The surface this binder covered was a broad stretch of helices and neighbouring loops, with charged side chains scattered among hydrophobic ones. It belonged to 3-deoxy-manno-octulosonate cytidylyltransferase from Neisseriaceae, possibly to just one domain. Every structure and binding effect here came from computation, and none was measured.

Here is the target: MTDLRHLSRKEQKLLADVALLVQNDDQEFNYEMLKAAAPDEASGEFWFRMAETLSTLPPNRSLDLRLNGGRLTVAVSILSVLLQDNPEVPQLWAQKVIALNYLAHGHQTRALGLAQQADKAAEANEEEYLAKTLSQNLLSTLKDALERFPEDTWFAEMRDDAWKHFGAEQVV

And here is the starting 80-residue minibinder: MKFNFNIDDFKTVEELEDYIDEKLEEIDDILKNSDDKEEIKEALKILEILKKIRFPYESILAPGKGRVSEKDLEEKLKNQ

The two are predicted to dock like this:
Amino acid sequence: MTDLRHLSRKEQKLLADVALLVQNDDQEFNYEMLKAAAPDEASGEFWFRMAETLSTLPPNRSLDLRLNGGRLTVAVSILSVLLQDNPEVPQLWAQKVIALNYLAHGHQTRALGLAQQADKAAEANEEEYLAKTLSQNLLSTLKDALERFPEDTWFAEMRDDAWKHFGAEQVV
Amino acid sequence: MKFNFNIDDFKTVEELEDYIDEKLEEIDDILKNSDDKEEIKEALKILEILKKIRFPYESILAPGKGRVSEKDLEEKLKNQ
Repeated sequence: MTDLRHLSRKEQKLLADVALLVQNDDQEFNYEMLKAAAPDEASGEFWFRMAETLSTLPPNRSLDLRLNGGRLTVAVSILSVLLQDNPEVPQLWAQKVIALNYLAHGHQTRALGLAQQADKAAEANEEEYLAKTLSQNLLSTLKDALERFPEDTWFAEMRDDAWKHFGAEQVV
Repeated sequence: MKFNFNIDDFKTVEELEDYIDEKLEEIDDILKNSDDKEEIKEALKILEILKKIRFPYESILAPGKGRVSEKDLEEKLKNQ
């Protein structure tokens, strides 16, 4: 699929190590930990592939939001940094949209389930607040992507889908 | 009808979708066949909850593949 031979050996090793940790449900990552482990001259492509790897859902645990949520949040952070200097690369926008979409829907669904349990109202409210914050970030990201890529049907479809599920605004 | 939903009980989106489909079938049966107004009312409440459950975990990588080749992506991101 993706040929990583042009990356340094350190870059390739860290990507492989993180991919293994994603599969084994090991420790949470944060961006600062990854920066400390990464080579000093790690490329933007390395960071994109890291965000891609962190966004990968284990096949047998695709709904484990506690594990996947942390990794997806780090991926969003990496992509937001990359986008500051590389806003013309649509794959960065697309990967950020993918991660935010999973997070927002995941937290919204968790909130709905918790709300059905009499003793979980506080937890349900926390999840709902997070889902709302994430959906606002998702819609803002899609708006910005469409300003740059206005003929992109995928971003337009994702924006319409996100409005359908998270938008409080009706077309006025 | 019984509705005990905890997302942590499901490992995959397919398992959750199967559960939702089963509940939608139960709701459909109740709406068509029940004379019990409270049963119908409960089924409609559960239906509204189920409508809000969404997991867009389908692959959506295709739109990005045709715009910038992997080689062009390498070049654009090398100089970060």

Each round edited the best design so far, which we'll call the reference.

We began with I53M, in the binder's second helix, where isoleucine only grazed target T109 and L112. In this variant, predicted recognition of the target was better, and it became the reference. Methionine packed against both residues, with a backbone hydrogen bond to T109. Its longer, flexible side chain probably reached the target helix more easily.

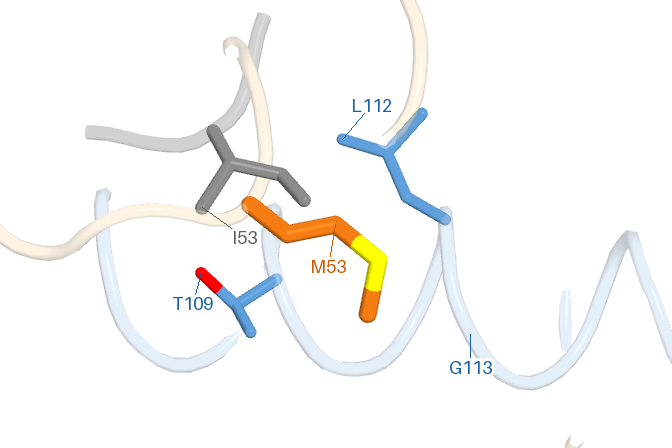
I53M beside target T109, L112 and G113, with the old side chain gray, the new one orange and target residues blue. Throughout, dashed lines are the polar contacts of just the one model drawn; some don't hold up in repeat predictions, and the text doesn't count them.

Round two, E70F, replaced a third-helix glutamate that formed a salt bridge with target R49. After this edit, the binder showed a predicted loss in affinity, so the reference stayed. The ring packed on target F48, which apparently did not repay the lost charge pair.

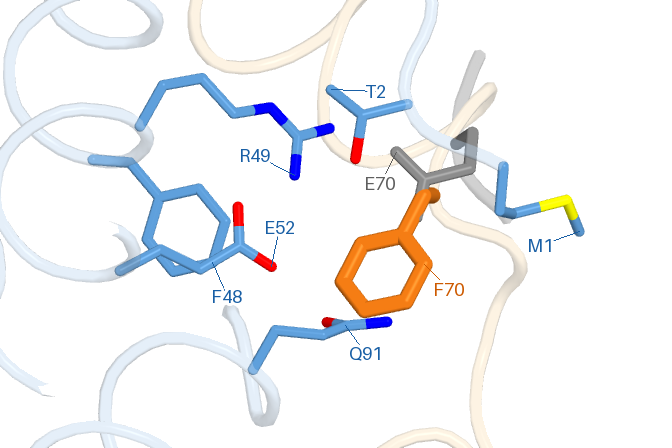
E70F with target F48, R49 and Q91.

Round three combined L16S, R67E, L73V and L77Y. The old residues had touched, respectively, target L63, D152 through a salt bridge, F48 and Q91, and a patch running from G44 to L92. Predicted binding trailed the reference badly, and the set was dropped. No reliable pose emerged. Lost leucine packing and an acid facing target D152 were both plausible causes.

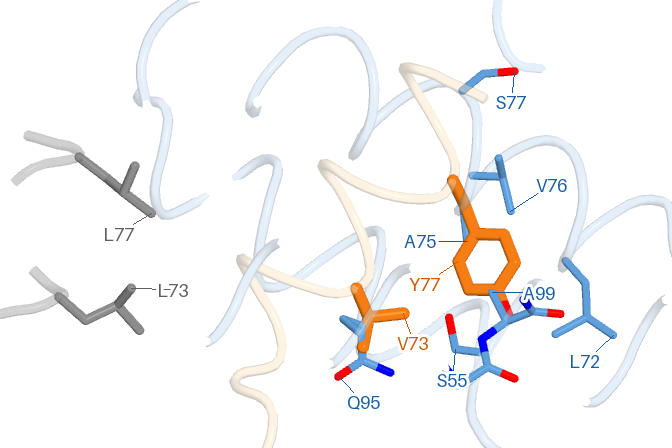
L77Y and L73V, laid onto the earlier design's pose, with target L72, V76, Q95 and I98.

Next came L61I, G64I, K65V and E74T. Binder L61 packed on target N101 and Y102, G64 and K65 skimmed target W154 and D152, and E74 lay against target H6 and the like-charged E45. Predicted recognition was intact, and we kept the reference. I64 packed on target A94 and W154, and T74 hydrogen-bonded to E45, but I61 and V65 made little contact. Gains and losses may have cancelled.

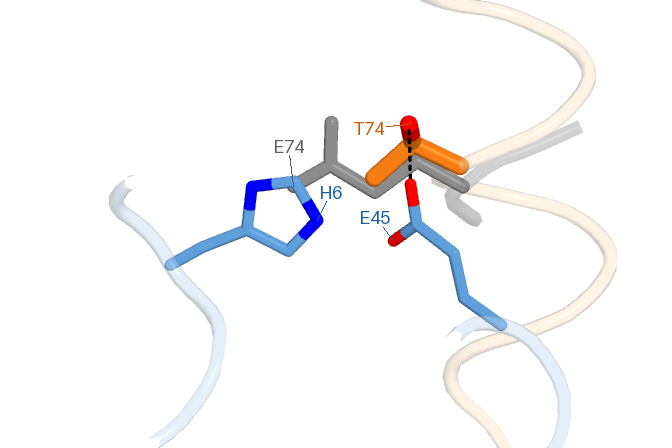
E74T with target H6 and E45.

Round five changed that same glutamate alone, with E74Q. The binder showed predicted parity in affinity with the reference, which stayed. Glutamine kept the packing and hydrogen-bonded to target E45, so the repulsion it removed had probably cost little.

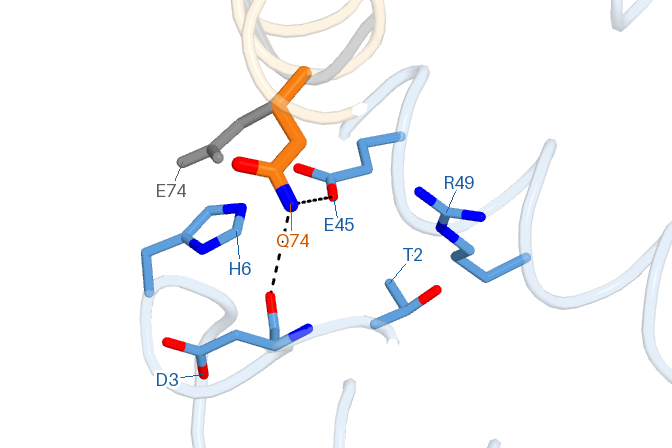
E74Q with target H6, E45 and R49.

Round six brought N6D, I7F, E74K and L77F. Binder N6 and I7 hydrogen-bonded to target Q117, while E74 and L77 sat around target E45. Modelled binding fell behind the reference, and the edits were discarded. F7 found packing on target L63, L65, T109 and R110, and K74 reached the backbone of target D3. But the bonds to Q117 vanished, as did position 77's backbone bond to target G44, perhaps outweighing those gains.

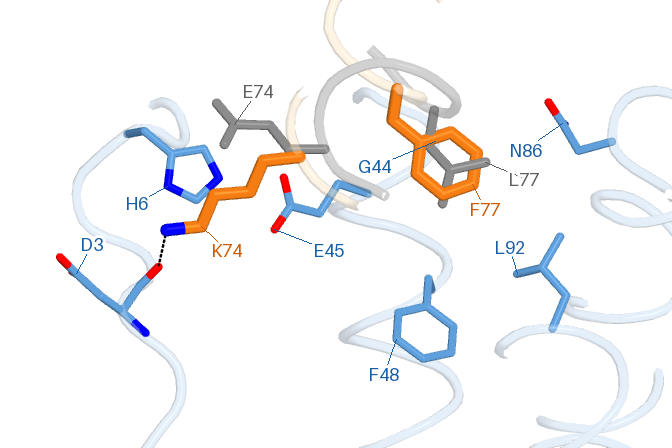
L77F and E74K with target D3, H6, G44, E45 and L92.

Then came D8K, E14N, L16V and A62D. Binder D8 paired with target R110, L16 packed on target L63, and E14 and A62 brushed target P59 and W154. Predicted recognition was far poorer, leaving the reference in place. The pose was too uncertain to read, though a lysine facing arginine and a shortened leucine were reasonable suspects.

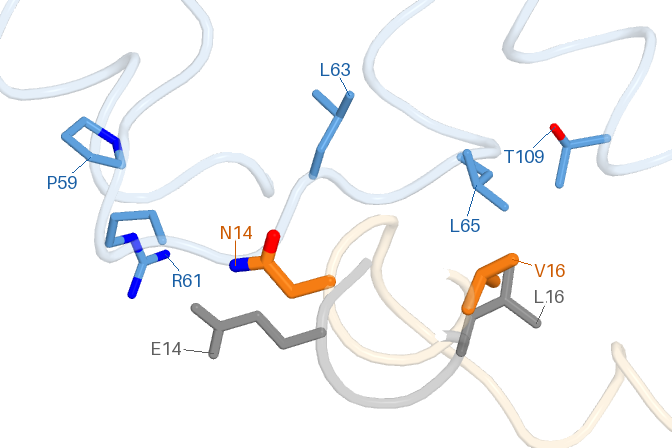
L16V and E14N with target P59, R61 and L63.

Round eight made T12S, V13I, I60R and V68Y. Binder T12 and V13 lay along the target loop around R61, I60 packed on target M158, and V68 met target P90 and Q91. The binder showed a predicted gain in affinity, and all four edits were carried forward. S12 and I13 stayed on their loop, R60 formed a salt bridge with target D161, and Y68 packed on P90 and Q91 while hydrogen-bonding to target D152. Either new polar link could have helped.

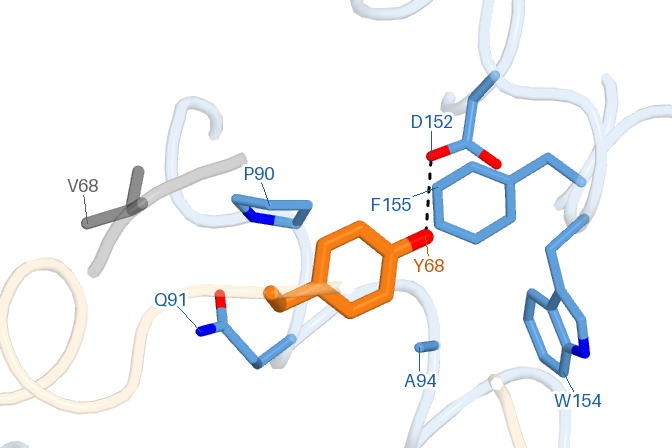
V68Y, with the old binder laid onto the new pose, beside target P90, Q91, D152 and W154.

Round nine tried N4L, D8W and E74S. Binder N4 hardly reached target Q116 and Q117, D8 still paired with R110, and E74 packed on H6 and E45. Computed binding trailed the reference, so none was kept. L4 had no lasting contact, S74 hydrogen-bonded to target E45 but lost its packing, and W8 merely rested on R110. The missing salt bridge was one likely cost.

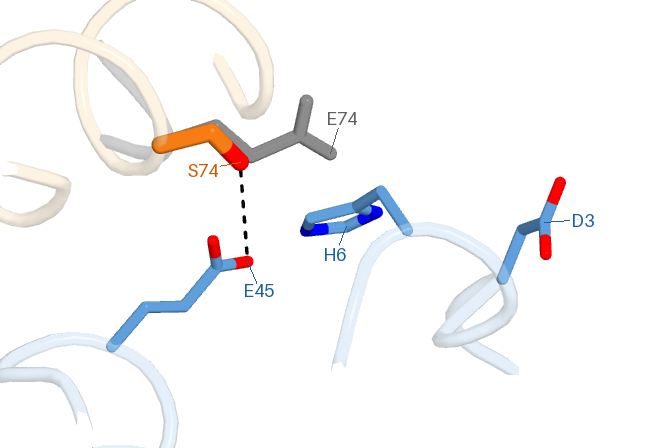
E74S with target D3, H6 and E45.

Round ten, Y68V, put valine back in place of the tyrosine spanning target P90, Q91 and D152. Predicted recognition was poorer, and tyrosine stayed. Valine still touched P90, but the bond to D152 disappeared, along with hydrogen bonds from binder R67 and S69 to target T153 and Q91. Tyrosine therefore seemed to support its neighbours too.

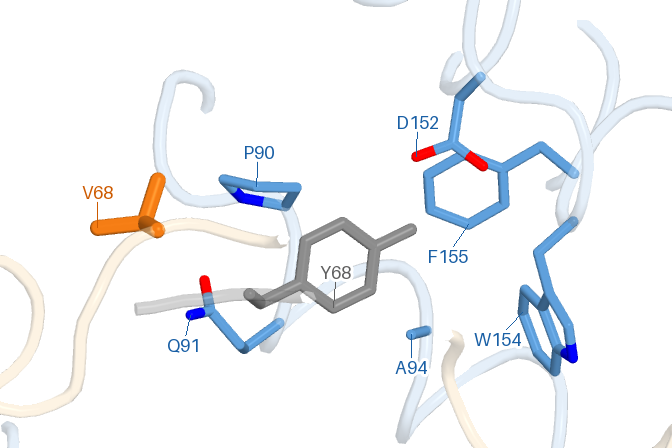
Y68V with target P90, Q91, D152 and W154.

Y68T then replaced that same tyrosine with a small polar residue. The binder showed a predicted loss in affinity, and the reference held. Threonine scarcely met target Q91, and the same neighbouring bonds went. A hydroxyl was apparently insufficient without the ring's reach and packing surface.

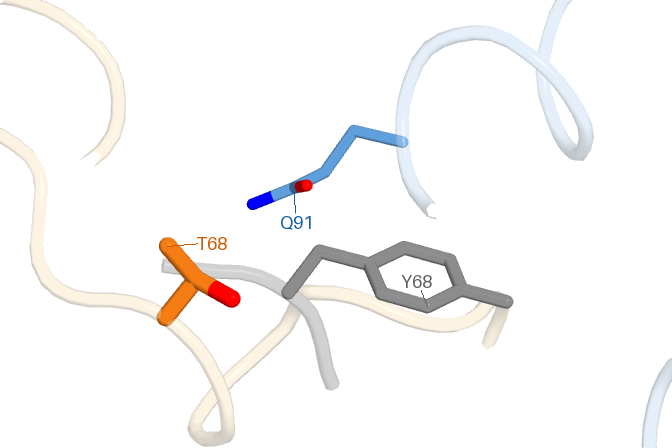
Y68T, with the old binder laid onto the new pose, beside target Q91.

Round twelve combined D8N, E14M, R60K and L77K. Binder D8 and R60 held salt bridges to target R110 and D161, E14 brushed target N60, and L77 packed on target G44, E45, N86 and L92. Predicted binding fell far short of the reference, and the set was dropped. No dependable pose remained. Neutralizing D8 or putting a charge in leucine's place might have been responsible.

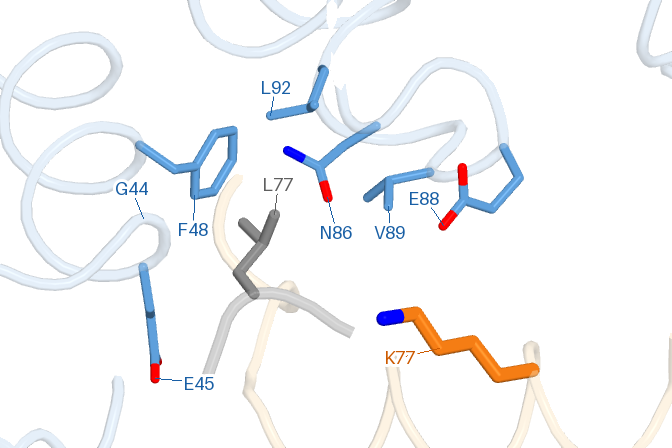
L77K, laid onto the earlier design's pose, with target G44, E45, N86 and L92.

Next were F5T, K52Q and R60F. Binder F5 packed on target G113, K52 lightly touched the helix around target T109, and R60 paired with D161. Modelled recognition was poorer, so the reference stood. T5 hydrogen-bonded to target Q117, and Q52 remained peripheral. F60 gave up the salt bridge and packed on target N101, Y102 and H105, seemingly displacing binder L61.

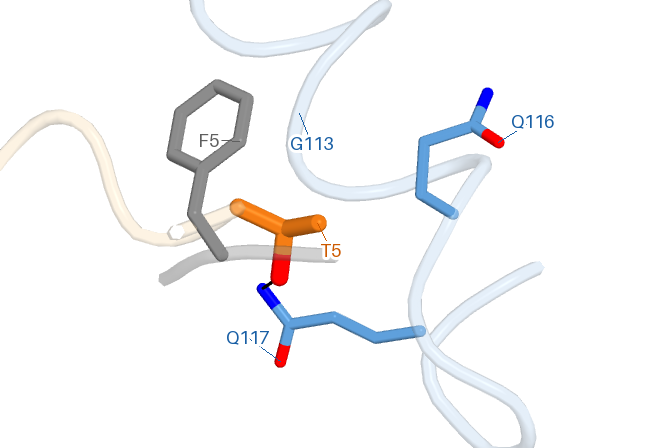
F5T with target G113, Q116 and Q117.

Round fourteen made A62V, P63V, Y68Q and L73R. Binder A62 and P63 lay by target W154, Y68 bonded to D152, and L73 packed on target E45, F48, V89 and Q91. The binder showed a predicted loss in affinity, and we kept the reference. The valines made little contact, Q68 lost the D152 bond, and R73 paired with target E45 but approached the like-charged R49. Any of these might have contributed.

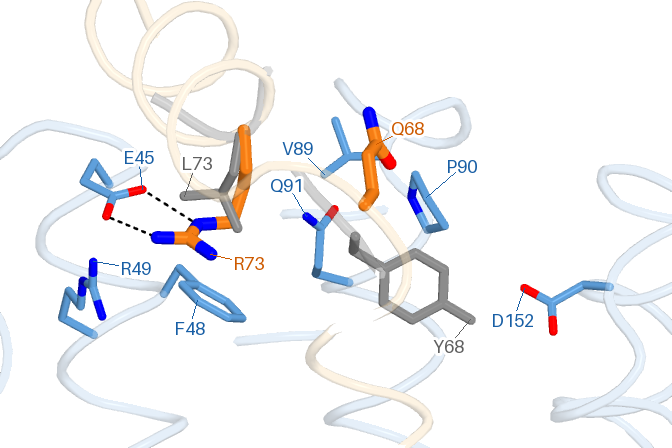
L73R and Y68Q with target E45, F48, R49, Q91 and D152.

Round fifteen brought R60E, L61F, L73Y and E75Y. Binder R60 paired with target D161, L61 touched target N101, Y102, W154 and M158, L73 covered target F48, and E75 had no steady partner. Predicted binding trailed the reference by a wide margin, and nothing was kept. E60 now faced D161's negative charge, a likely penalty. F61 retained only Y102, Y73 left F48, and Y75 found no partner either.

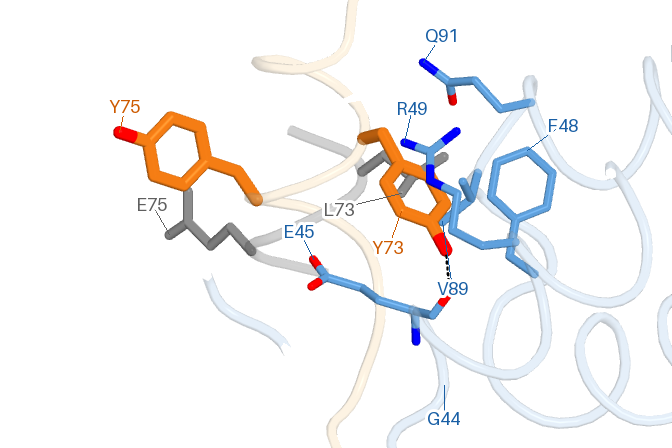
L73Y and E75Y with target E45, F48, R49 and Q91.

Then came K23M, A62D and Q80E. Binder K23 had no stable target contact, A62 skimmed target W154, and Q80 rested on target N86. Predicted recognition was better, and this became the reference. M23 and D62 added no direct packing, and E80 sat near the like-charged target D85, so the contacts did not explain the gain. A62D had also appeared in round seven, whose collapse it probably did not cause alone.

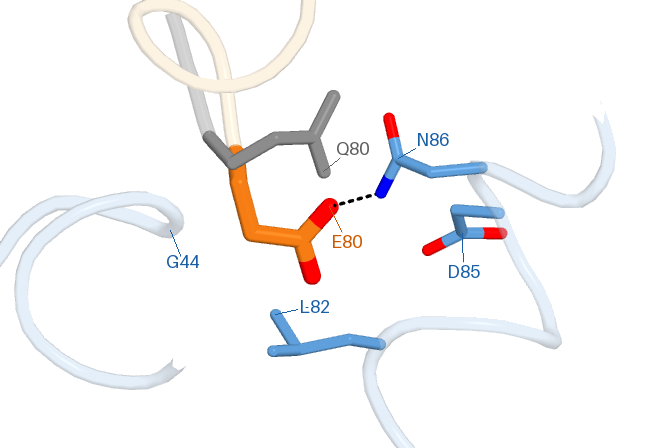
Q80E with target G44, D85 and N86.

Round seventeen, F3L, changed a loop residue that packed on target Q116. The binder showed a predicted gain in affinity, and leucine was carried forward. It packed on the same glutamine, leaving no evident reason for the improvement.

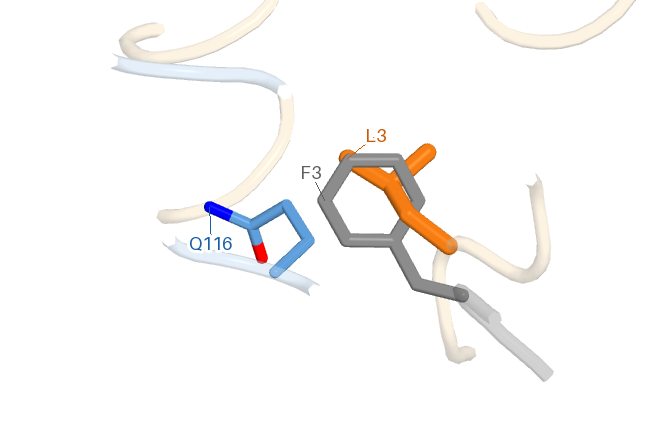
F3L with target Q116.

Round eighteen, I46V, trimmed a second-helix residue with no steady target contact. Predicted binding resembled that of the reference, which was retained. Valine also stayed clear of the target, which probably explained the indifference.

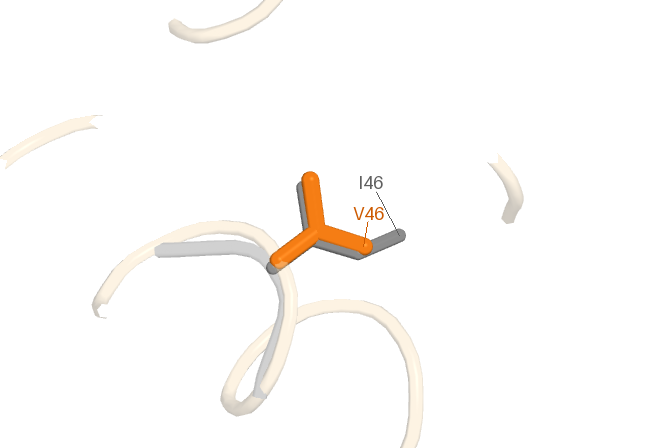
I46V, with no target residue close enough to be drawn.

The best design overall came from round seventeen, with far better predicted binding than the start and a confidently modelled interface. It carried F3L, T12S, V13I, K23M, I53M, I60R, A62D, V68Y and Q80E.

Its sequence was: MKLNFNIDDFKSIEELEDYIDEMLEEIDDILKNSDDKEEIKEALKILEILKKMRFPYESRLDPGKGRYSEKDLEEKLKNE

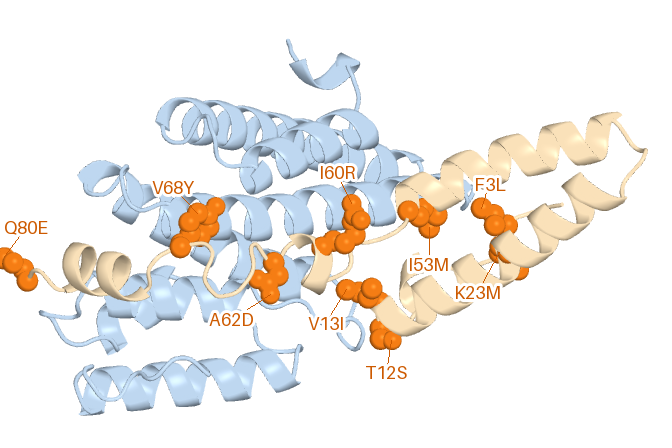
The whole final complex, with the target pale blue, the binder pale orange and the side chains that differ from the start as orange spheres.

So what did this target want? The clearest preferences in the predictions came from single edits: methionine at binder position 53 against target T109 and L112, tyrosine at 68 spanning P90, Q91 and D152, glutamate at 70 facing R49, and leucine at 3 beside Q116.

Less directly, since these positions changed only in groups, the predictions favored complementary charges, with binder D8 opposite target R110, and binder R60 and R67 opposite target D161 and D152. They also favored keeping leucines at 16, 73 and 77, against target L63, F48 and L92. Binder F55 and L61, packed on the target helix from N101 to T109, filled out the interface, while 46 and 74 tolerated conservative changes. What the predictions suggested avoiding was reversing paired charges, trading salt bridges for aromatic packing, and shrinking the tyrosine at 68.